# A nanobody against a bacterial DUF1801 protein

An arginine on a loop of this bacterial DUF1801 domain-containing protein offers a binder both a positive charge and a long stem to lie against. The starting nanobody gathers side chains from all its CDRs around it, while also reaching a patch of aromatic residues. The structures here are models, so every effect on binding should be read as a prediction.

Target sequence: MELTEYLANIPKSRKSRFESIRKRIKILYLKAKESMRYKMPTYEFAEGWVALANQKSYISLYTCSFAHIAEFKDKHGTIKTGRGCINFRDRDEIPLTDLDSVIQSAMEFRH

Starting nanobody: QVQLQESGGGLVQAGGSLRLSCTASGRTSSYGWMGWFRQAPGKDREFVAAINWIDGITDNAGSVKGRFTISRDNAKNTVYLQMNSLKPEDTAVYYCAAAPFMDEYGNLLVEYWGQGTQVTVSS

Predicted complex (target, then binder):
Amino acid sequence: MELTEYLANIPKSRKSRFESIRKRIKILYLKAKESMRYKMPTYEFAEGWVALANQKSYISLYTCSFAHIAEFKDKHGTIKTGRGCINFRDRDEIPLTDLDSVIQSAMEFRH
Amino acid sequence: QVQLQESGGGLVQAGGSLRLSCTASGRTSSYGWMGWFRQAPGKDREFVAAINWIDGITDNAGSVKGRFTISRDNAKNTVYLQMNSLKPEDTAVYYCAAAPFMDEYGNLLVEYWGQGTQVTVSS
């Protein structure tokens, strides 16, 4: 599935929320490569990356490690997380400014 | 771009132990997860265990929990699978896997596979 088709298929009820996160990524990393690398919108900046997906139960922001999301989880304990992803239920308010540090941690990650 | 080389497979008696190793080369340090899957004859490849390079968090399949331990040596770009209390049901080709992340359901989204190493457990 191409990026344009993926974005067009996002349900109307989720489109504003999805785009708000996508806009934060693109504002912070204007030169990031946007692709469908993991079958979802993926944003790469040198060795660092994040991916943003419309999933069955969530809008999900993926990173390579829980280390990038640990502070976010501590501050927003009621928002669901996996082992490196933040999973926003439709009823969750998305704390966009607090996502900036998650995005920066993942995109700036170097070995 | 990533190459994975397994070692440590072989023939072992039930109740015995083996240690598998997987050494990564190429652009390996950018992946968050490495782990092991296995495939018995006539069956689908199944998840065994994984470890995150960055934070050290591990995940094990229920069928091997308590018997298998995954660990890492970041300096050697190597993960290990310590397999204890082996059973004939553990007989399979074991594949090393590298993935950028784990999905929201806990599935490891593998990008690179090793060629596999045979483990055979005799009764």

Numbering runs sequentially along each chain, not by an antibody scheme. Substitutions are always in the nanobody, and each mutant is built on and compared with the reference, the best design so far.

## CDR3 and the aromatic patch

Phe101 to Ala, in CDR3, leaves predicted binding about the same. The phenyl ring rests against target Tyr38, Met40, Trp49 and Tyr62, whereas alanine reaches only Trp49. The contacts do not explain why losing so much hydrophobic packing costs so little. The reference keeps Phe101.

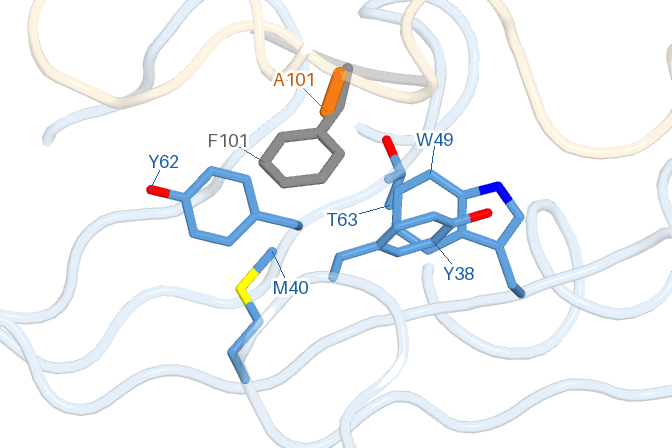
Phe101 to Ala beside target Tyr38, Met40, Trp49 and Tyr62, with the old side chain gray, the new one orange and target residues blue. Here and below, any dashes link polar atoms that lie close in one sampled model; only those that persist from model to model count as bonds in the text.

Ser30 to Tyr in CDR1, with Glu111 to Pro in CDR3, is predicted to diminish binding. The backbone hydrogen bond at position 30 moves from target His111 to Trp49, and proline gives up the salt bridge to target Arg37. Binder Ile57 also leaves target Phe66, suggesting a wider shift that either substitution could cause.

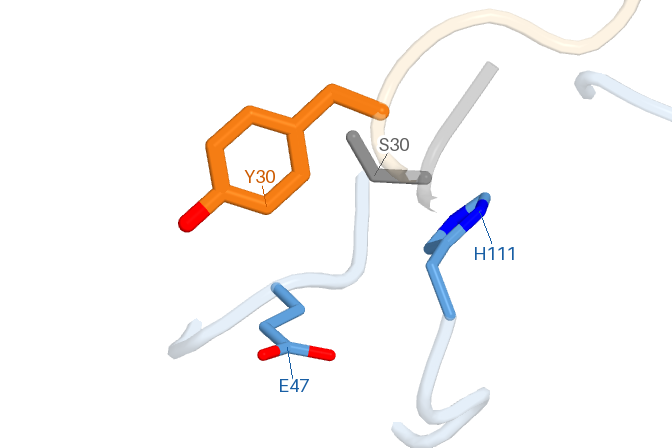
Ser30 to Tyr, with target Glu47 and His111.

Glu104 to Ala, in CDR3, is predicted to boost binding. The glutamate lies against target Gln55 and Tyr58 and hydrogen-bonds to Tyr62. Alanine packs against both tyrosines and bonds to Tyr62 through its backbone. Its neighbor Tyr105 now meets target Gln55 and hydrogen-bonds to the backbone of Lys56 and Ser57. Removing a long, charged side chain probably lets the loop settle closer. This mutant becomes the reference.

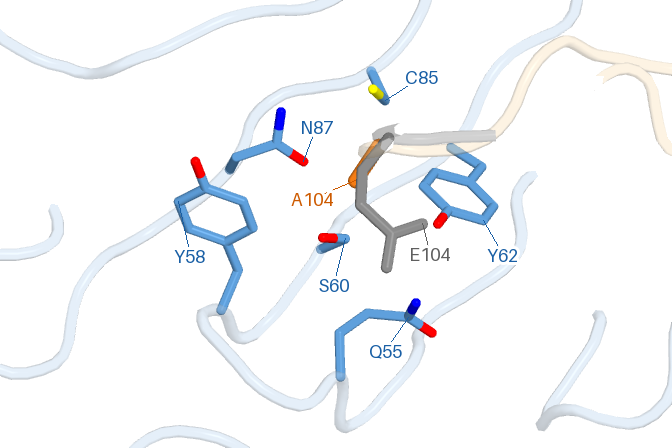
Glu104 to Ala among target Gln55, Tyr58 and Tyr62.

## The CDR2 edge and the flanks of CDR3

Combining Asp55 to Tyr and Thr58 to Lys in CDR2 with Glu111 to Arg is expected to reduce affinity sharply. No reliable pose emerges. In the reference, Asp55 hydrogen-bonds to target Ser65 and the backbone of Phe66, while Thr58 only grazes target Arg83, and Glu111 grazes Arg37 and Tyr38. Losing those bonds could hurt, as could placing positive charges near arginines.

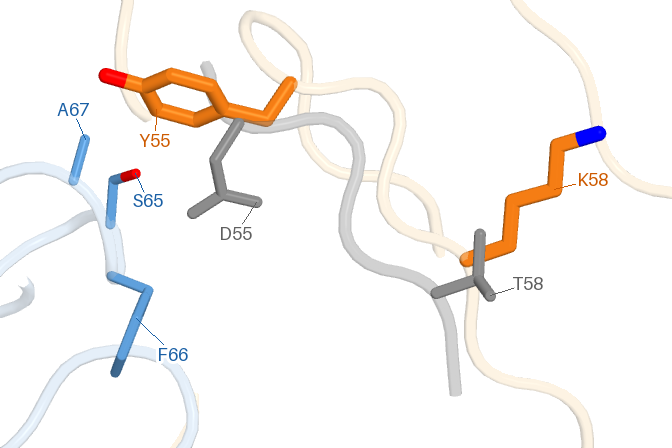
Asp55 to Tyr and Thr58 to Lys, with target Ser65, Phe66 and Ala67.

With Pro100 to Phe and Asp103 to Val, both in CDR3, the nanobody is predicted to bind more weakly. Phenylalanine meets target Tyr38 just as proline does, and valine trades packing on target Tyr62 for a backbone hydrogen bond. Ala104 loses both its own bond to Tyr62 and its contact with Tyr58, so the loop seems less well seated. Binder Ser29 also leaves target Glu47.

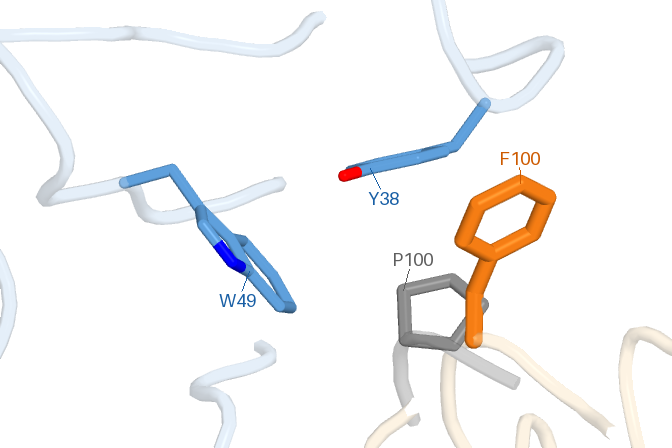
Pro100 to Phe beside target Tyr38 and Trp49.

Thr58 to Pro plus Phe101 to Gly is far inferior by the score. The model cannot place this mutant with confidence. Since alanine is tolerated at 101, the missing ring alone is an unlikely explanation. Glycine may loosen CDR3, or proline may distort the backbone of CDR2.

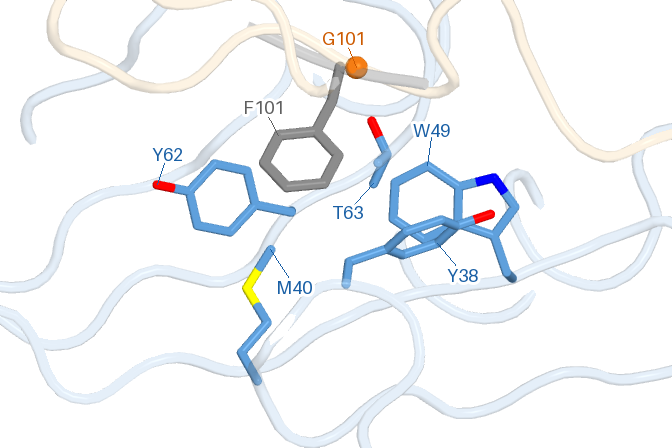
Phe101 to Gly, with target Tyr38, Met40, Trp49 and Tyr62.

Asp103 to Ser with Glu111 to Tyr is predicted to bind much worse. The new tyrosine packs against target Tyr38 and hydrogen-bonds to its backbone, but serine hardly reaches Tyr62. Binder Tyr105 loses target Gln55 and Lys56, and Ser29 loses Glu47. The local gain apparently cannot repay the losses elsewhere.

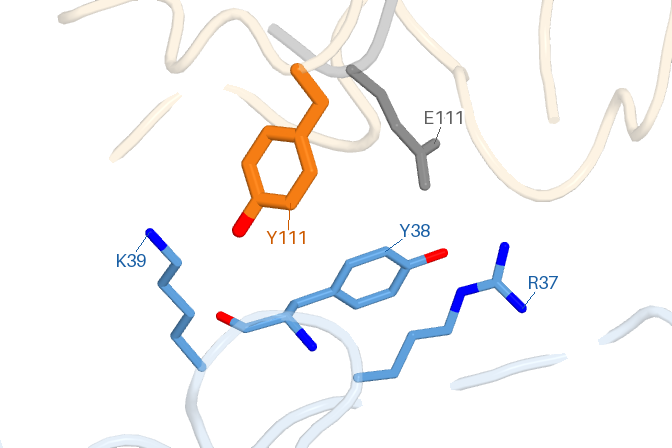
Glu111 to Tyr near target Arg37, Tyr38 and Lys39.

## CDR1 and the neighboring loops

Arg27 to Glu in CDR1, paired with Tyr105 to Val, is predicted to diminish binding greatly. Neither residue at 27 holds a steady contact. Valine, however, loses everything the tyrosine does along the target loop from Gln55 to Tyr58, making it the likelier cause. Binder Thr28 picks up target His111, while Ile57 slips off target Arg83.

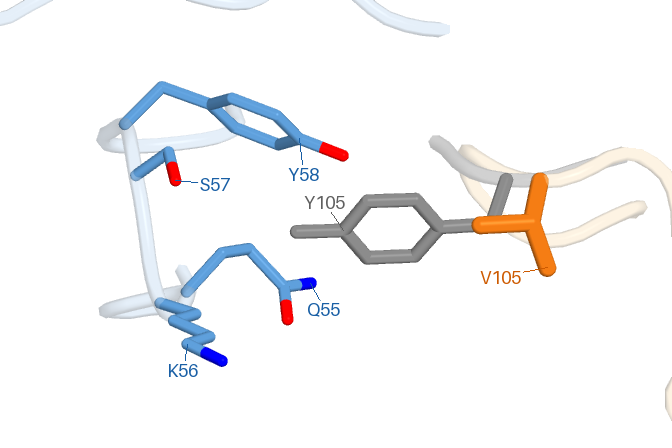
Tyr105 to Val beside target Gln55, Lys56, Ser57 and Tyr58.

Ser29 to Tyr, in CDR1, makes no appreciable difference to predicted affinity. Serine sits against target Glu47, whereas the larger ring merely brushes His111 and finds little to grip. The reference is unchanged.

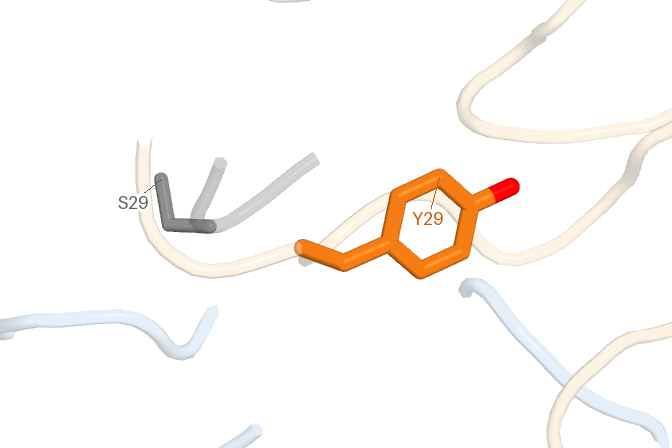
Ser29 to Tyr, with the old binder laid onto the new pose and no target residue near enough to draw.

The mutant carrying Phe101 to Pro, Ala104 to Glu and Tyr105 to Asn is predicted to bind far more weakly. It has no dependable pose. It restores the less favorable glutamate while removing the rings that cover the target's aromatic patch and its Gln55 loop, so blame cannot be apportioned.

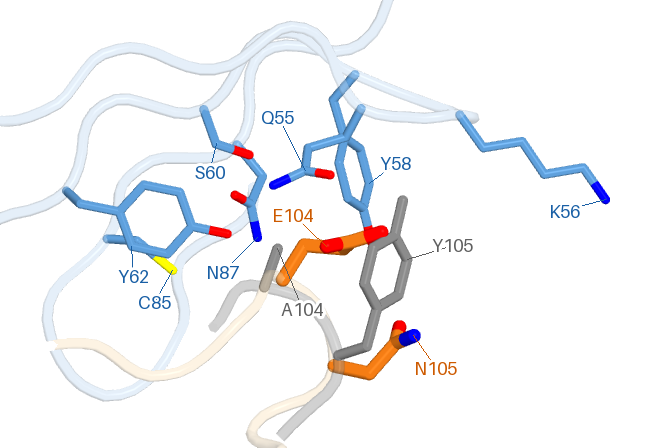
Ala104 to Glu and Tyr105 to Asn, with target Gln55, Lys56, Tyr58 and Tyr62.

Ile54 to Leu in CDR2, together with Met102 to Ile and Asp103 to Phe in CDR3, is expected to reduce affinity substantially. Leucine keeps target Ser65 and Phe109 but loses Cys64, and isoleucine still lies against Arg83. Phe103 only skims target Met40 and Tyr62. Binder Ala104 loses Tyr58 and its bond to Tyr62, and Tyr105 loses Gln55, again suggesting an unseated CDR3.

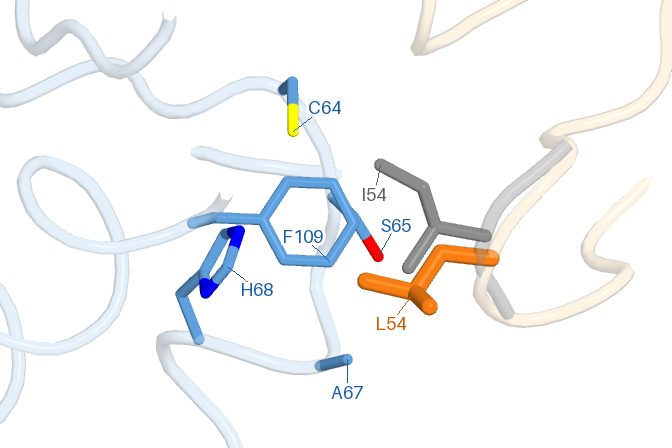
Ile54 to Leu near target Cys64, Ser65 and Phe109.

Asp55 to Gln with Leu109 to Glu, in CDR3, is far inferior by the score. Its placement on the target is uncertain. Leu109 makes only glancing contact with target Tyr38, so suspicion falls on position 55. A longer, neutral amide may not reproduce aspartate's bonds to target Ser65 and Phe66.

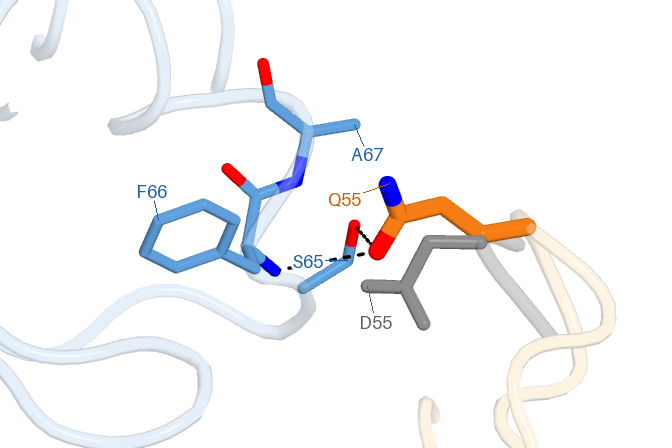
Asp55 to Gln, with target Ser65, Phe66 and Ala67.

Arg27 to Ser, Ser30 to Phe and Tyr105 to Ile together are predicted to bind worse. Position 27 still has no steady partner, and Phe30 gains a backbone hydrogen bond to target His111. Isoleucine at 105 barely reaches target Tyr58, and binder Ile57 again leaves Arg83. As with valine, a branched aliphatic side chain seems a poor stand-in for the tyrosine.

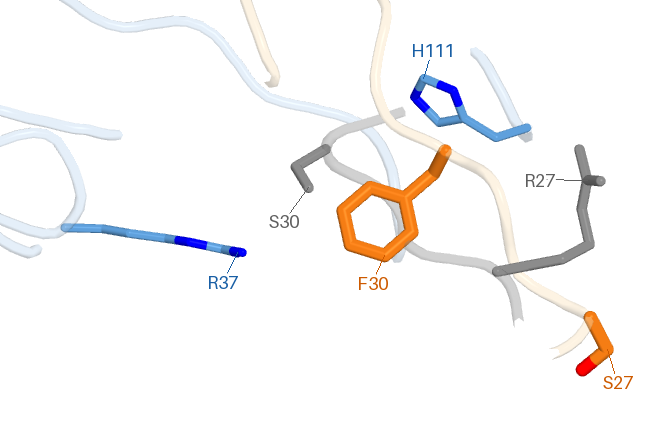
Ser30 to Phe and Arg27 to Ser near target Arg37 and His111, with the old binder laid onto the new pose.

## The rim around target His111 and Arg83

Ser29 to Phe with Ser30 to Arg is expected to enhance affinity. Phe29 gives up serine's contact with target Glu47 and finds no steady replacement. Arg30 forms a backbone hydrogen bond to target His111, where Ser30 only grazes Arg37, Tyr38 and Trp49. Binder Pro100 gains target Trp49, and Glu111 bonds to Tyr38. The benefit may come from a subtle reseating, with neither substitution isolated. The pair enters the reference.

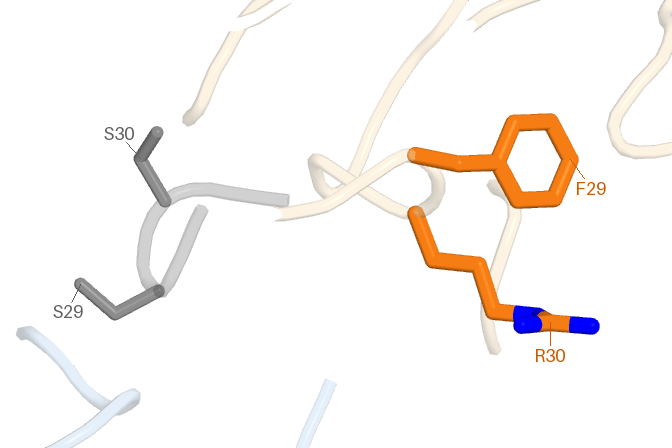
Ser30 to Arg and Ser29 to Phe, with the old binder laid onto the new pose and no target residue within drawing range.

The mutant with Gly32 to Pro in CDR1, Asp59 to Glu in CDR2 and Leu109 to Glu is predicted to bind more tightly. Proline, like glycine, just brushes target Cys64, and Glu59 preserves the packing and salt bridge with Arg83. Glu109 drops leucine's faint contacts with target Met40 and Tyr62. Phe29 now packs against target Glu47 and His111 and takes over the backbone bond to His111 from Arg30, although Asn52 stops packing on target Ser65 and Pro100 leaves Trp49. Proline may stiffen CDR1 usefully, but the credit cannot be divided. This is the new reference.

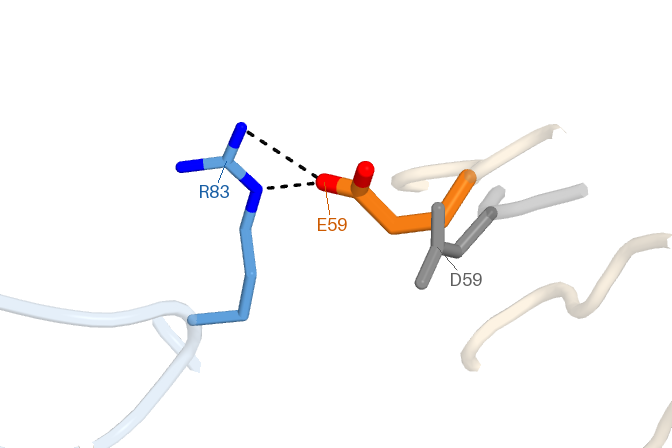
Asp59 to Glu beside target Arg83.

Phe29 to Tyr with Tyr105 to His is inferior by the score. Tyr29 keeps the phenylalanine's contacts. Histidine, however, loses target Gln55 and Ser57 and scarcely touches Tyr58, while binder Ile54 leaves Cys64. The smaller ring at 105 is the more plausible cause.

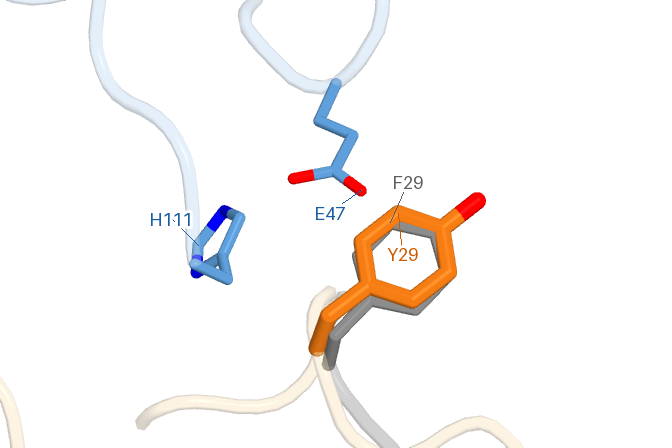
Phe29 to Tyr, with target Glu47 and His111.

Pro100 to Tyr, Met102 to Gln and Ala104 to Ile are together predicted to diminish binding severely. No convincing pose remains. The original residues meet target Tyr38, Arg83, and Tyr58 and Tyr62, respectively. Crowding at 104 would fit alanine's advantage over glutamate, though either other substitution could contribute.

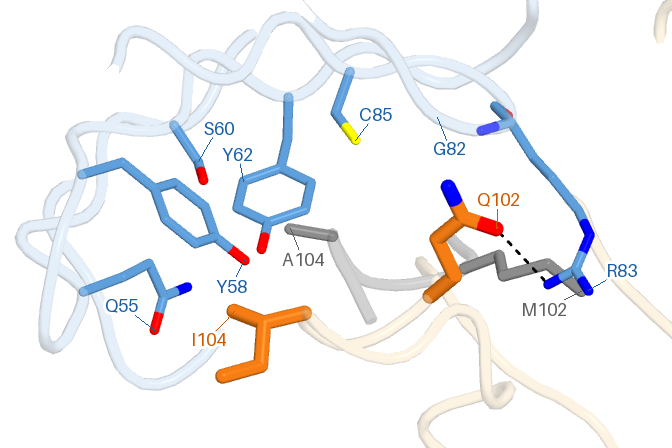
Ala104 to Ile and Met102 to Gln, with target Tyr58, Tyr62 and Arg83.

## The assembled interface

The best design carries Ser29 to Phe, Ser30 to Arg, Gly32 to Pro, Asp59 to Glu, Glu104 to Ala and Leu109 to Glu. It is predicted to bind far better than the start, with a confidently modeled interface. Its Arg30 forms a salt bridge with target Glu44, despite lying near the like charge of Arg37.

Final nanobody: QVQLQESGGGLVQAGGSLRLSCTASGRTFRYPWMGWFRQAPGKDREFVAAINWIDGITENAGSVKGRFTISRDNAKNTVYLQMNSLKPEDTAVYYCAAAPFMDAYGNLEVEYWGQGTQVTVSS

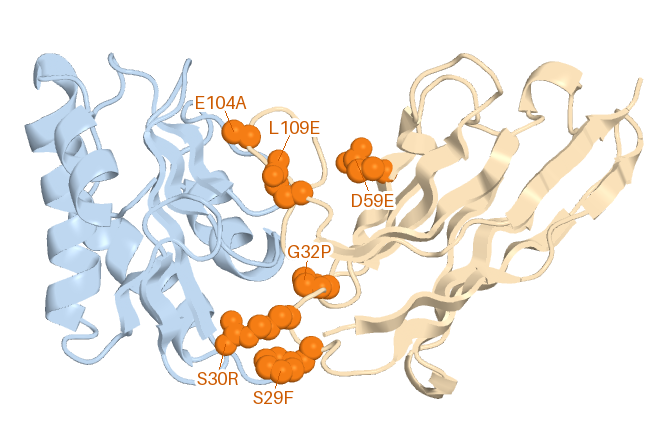
The final complex, with the target pale blue, the binder pale orange and side chains that differ from the start as orange spheres.

## What the target wants

The predictions favor a CDR3 seated closely against target Tyr58 and Tyr62. That means a small residue at 104, the only gain traced to a single substitution, with Asp103 and Tyr105 on either side. Phe101 covers the aromatic patch, although alanine scores about as well.

In the favored models, target Arg83 is flanked by the nonpolar surfaces of binder Trp33, Ile57 and Met102 and paired with an acid at 59. Binder Asn52, Ile54 and Asp55 hold the target stretch from Cys64 to Phe66, with the short aspartate supplying hydrogen bonds. In CDR1, the predictions favor Phe29, Arg30 and Pro32 in combination.

They argue against long or bulky residues at 104 and against replacing Asp55, Asp103 or Tyr105, although most of that evidence comes from combined substitutions. A new contact is not worth pursuing if it pulls CDR3 off the target's tyrosines.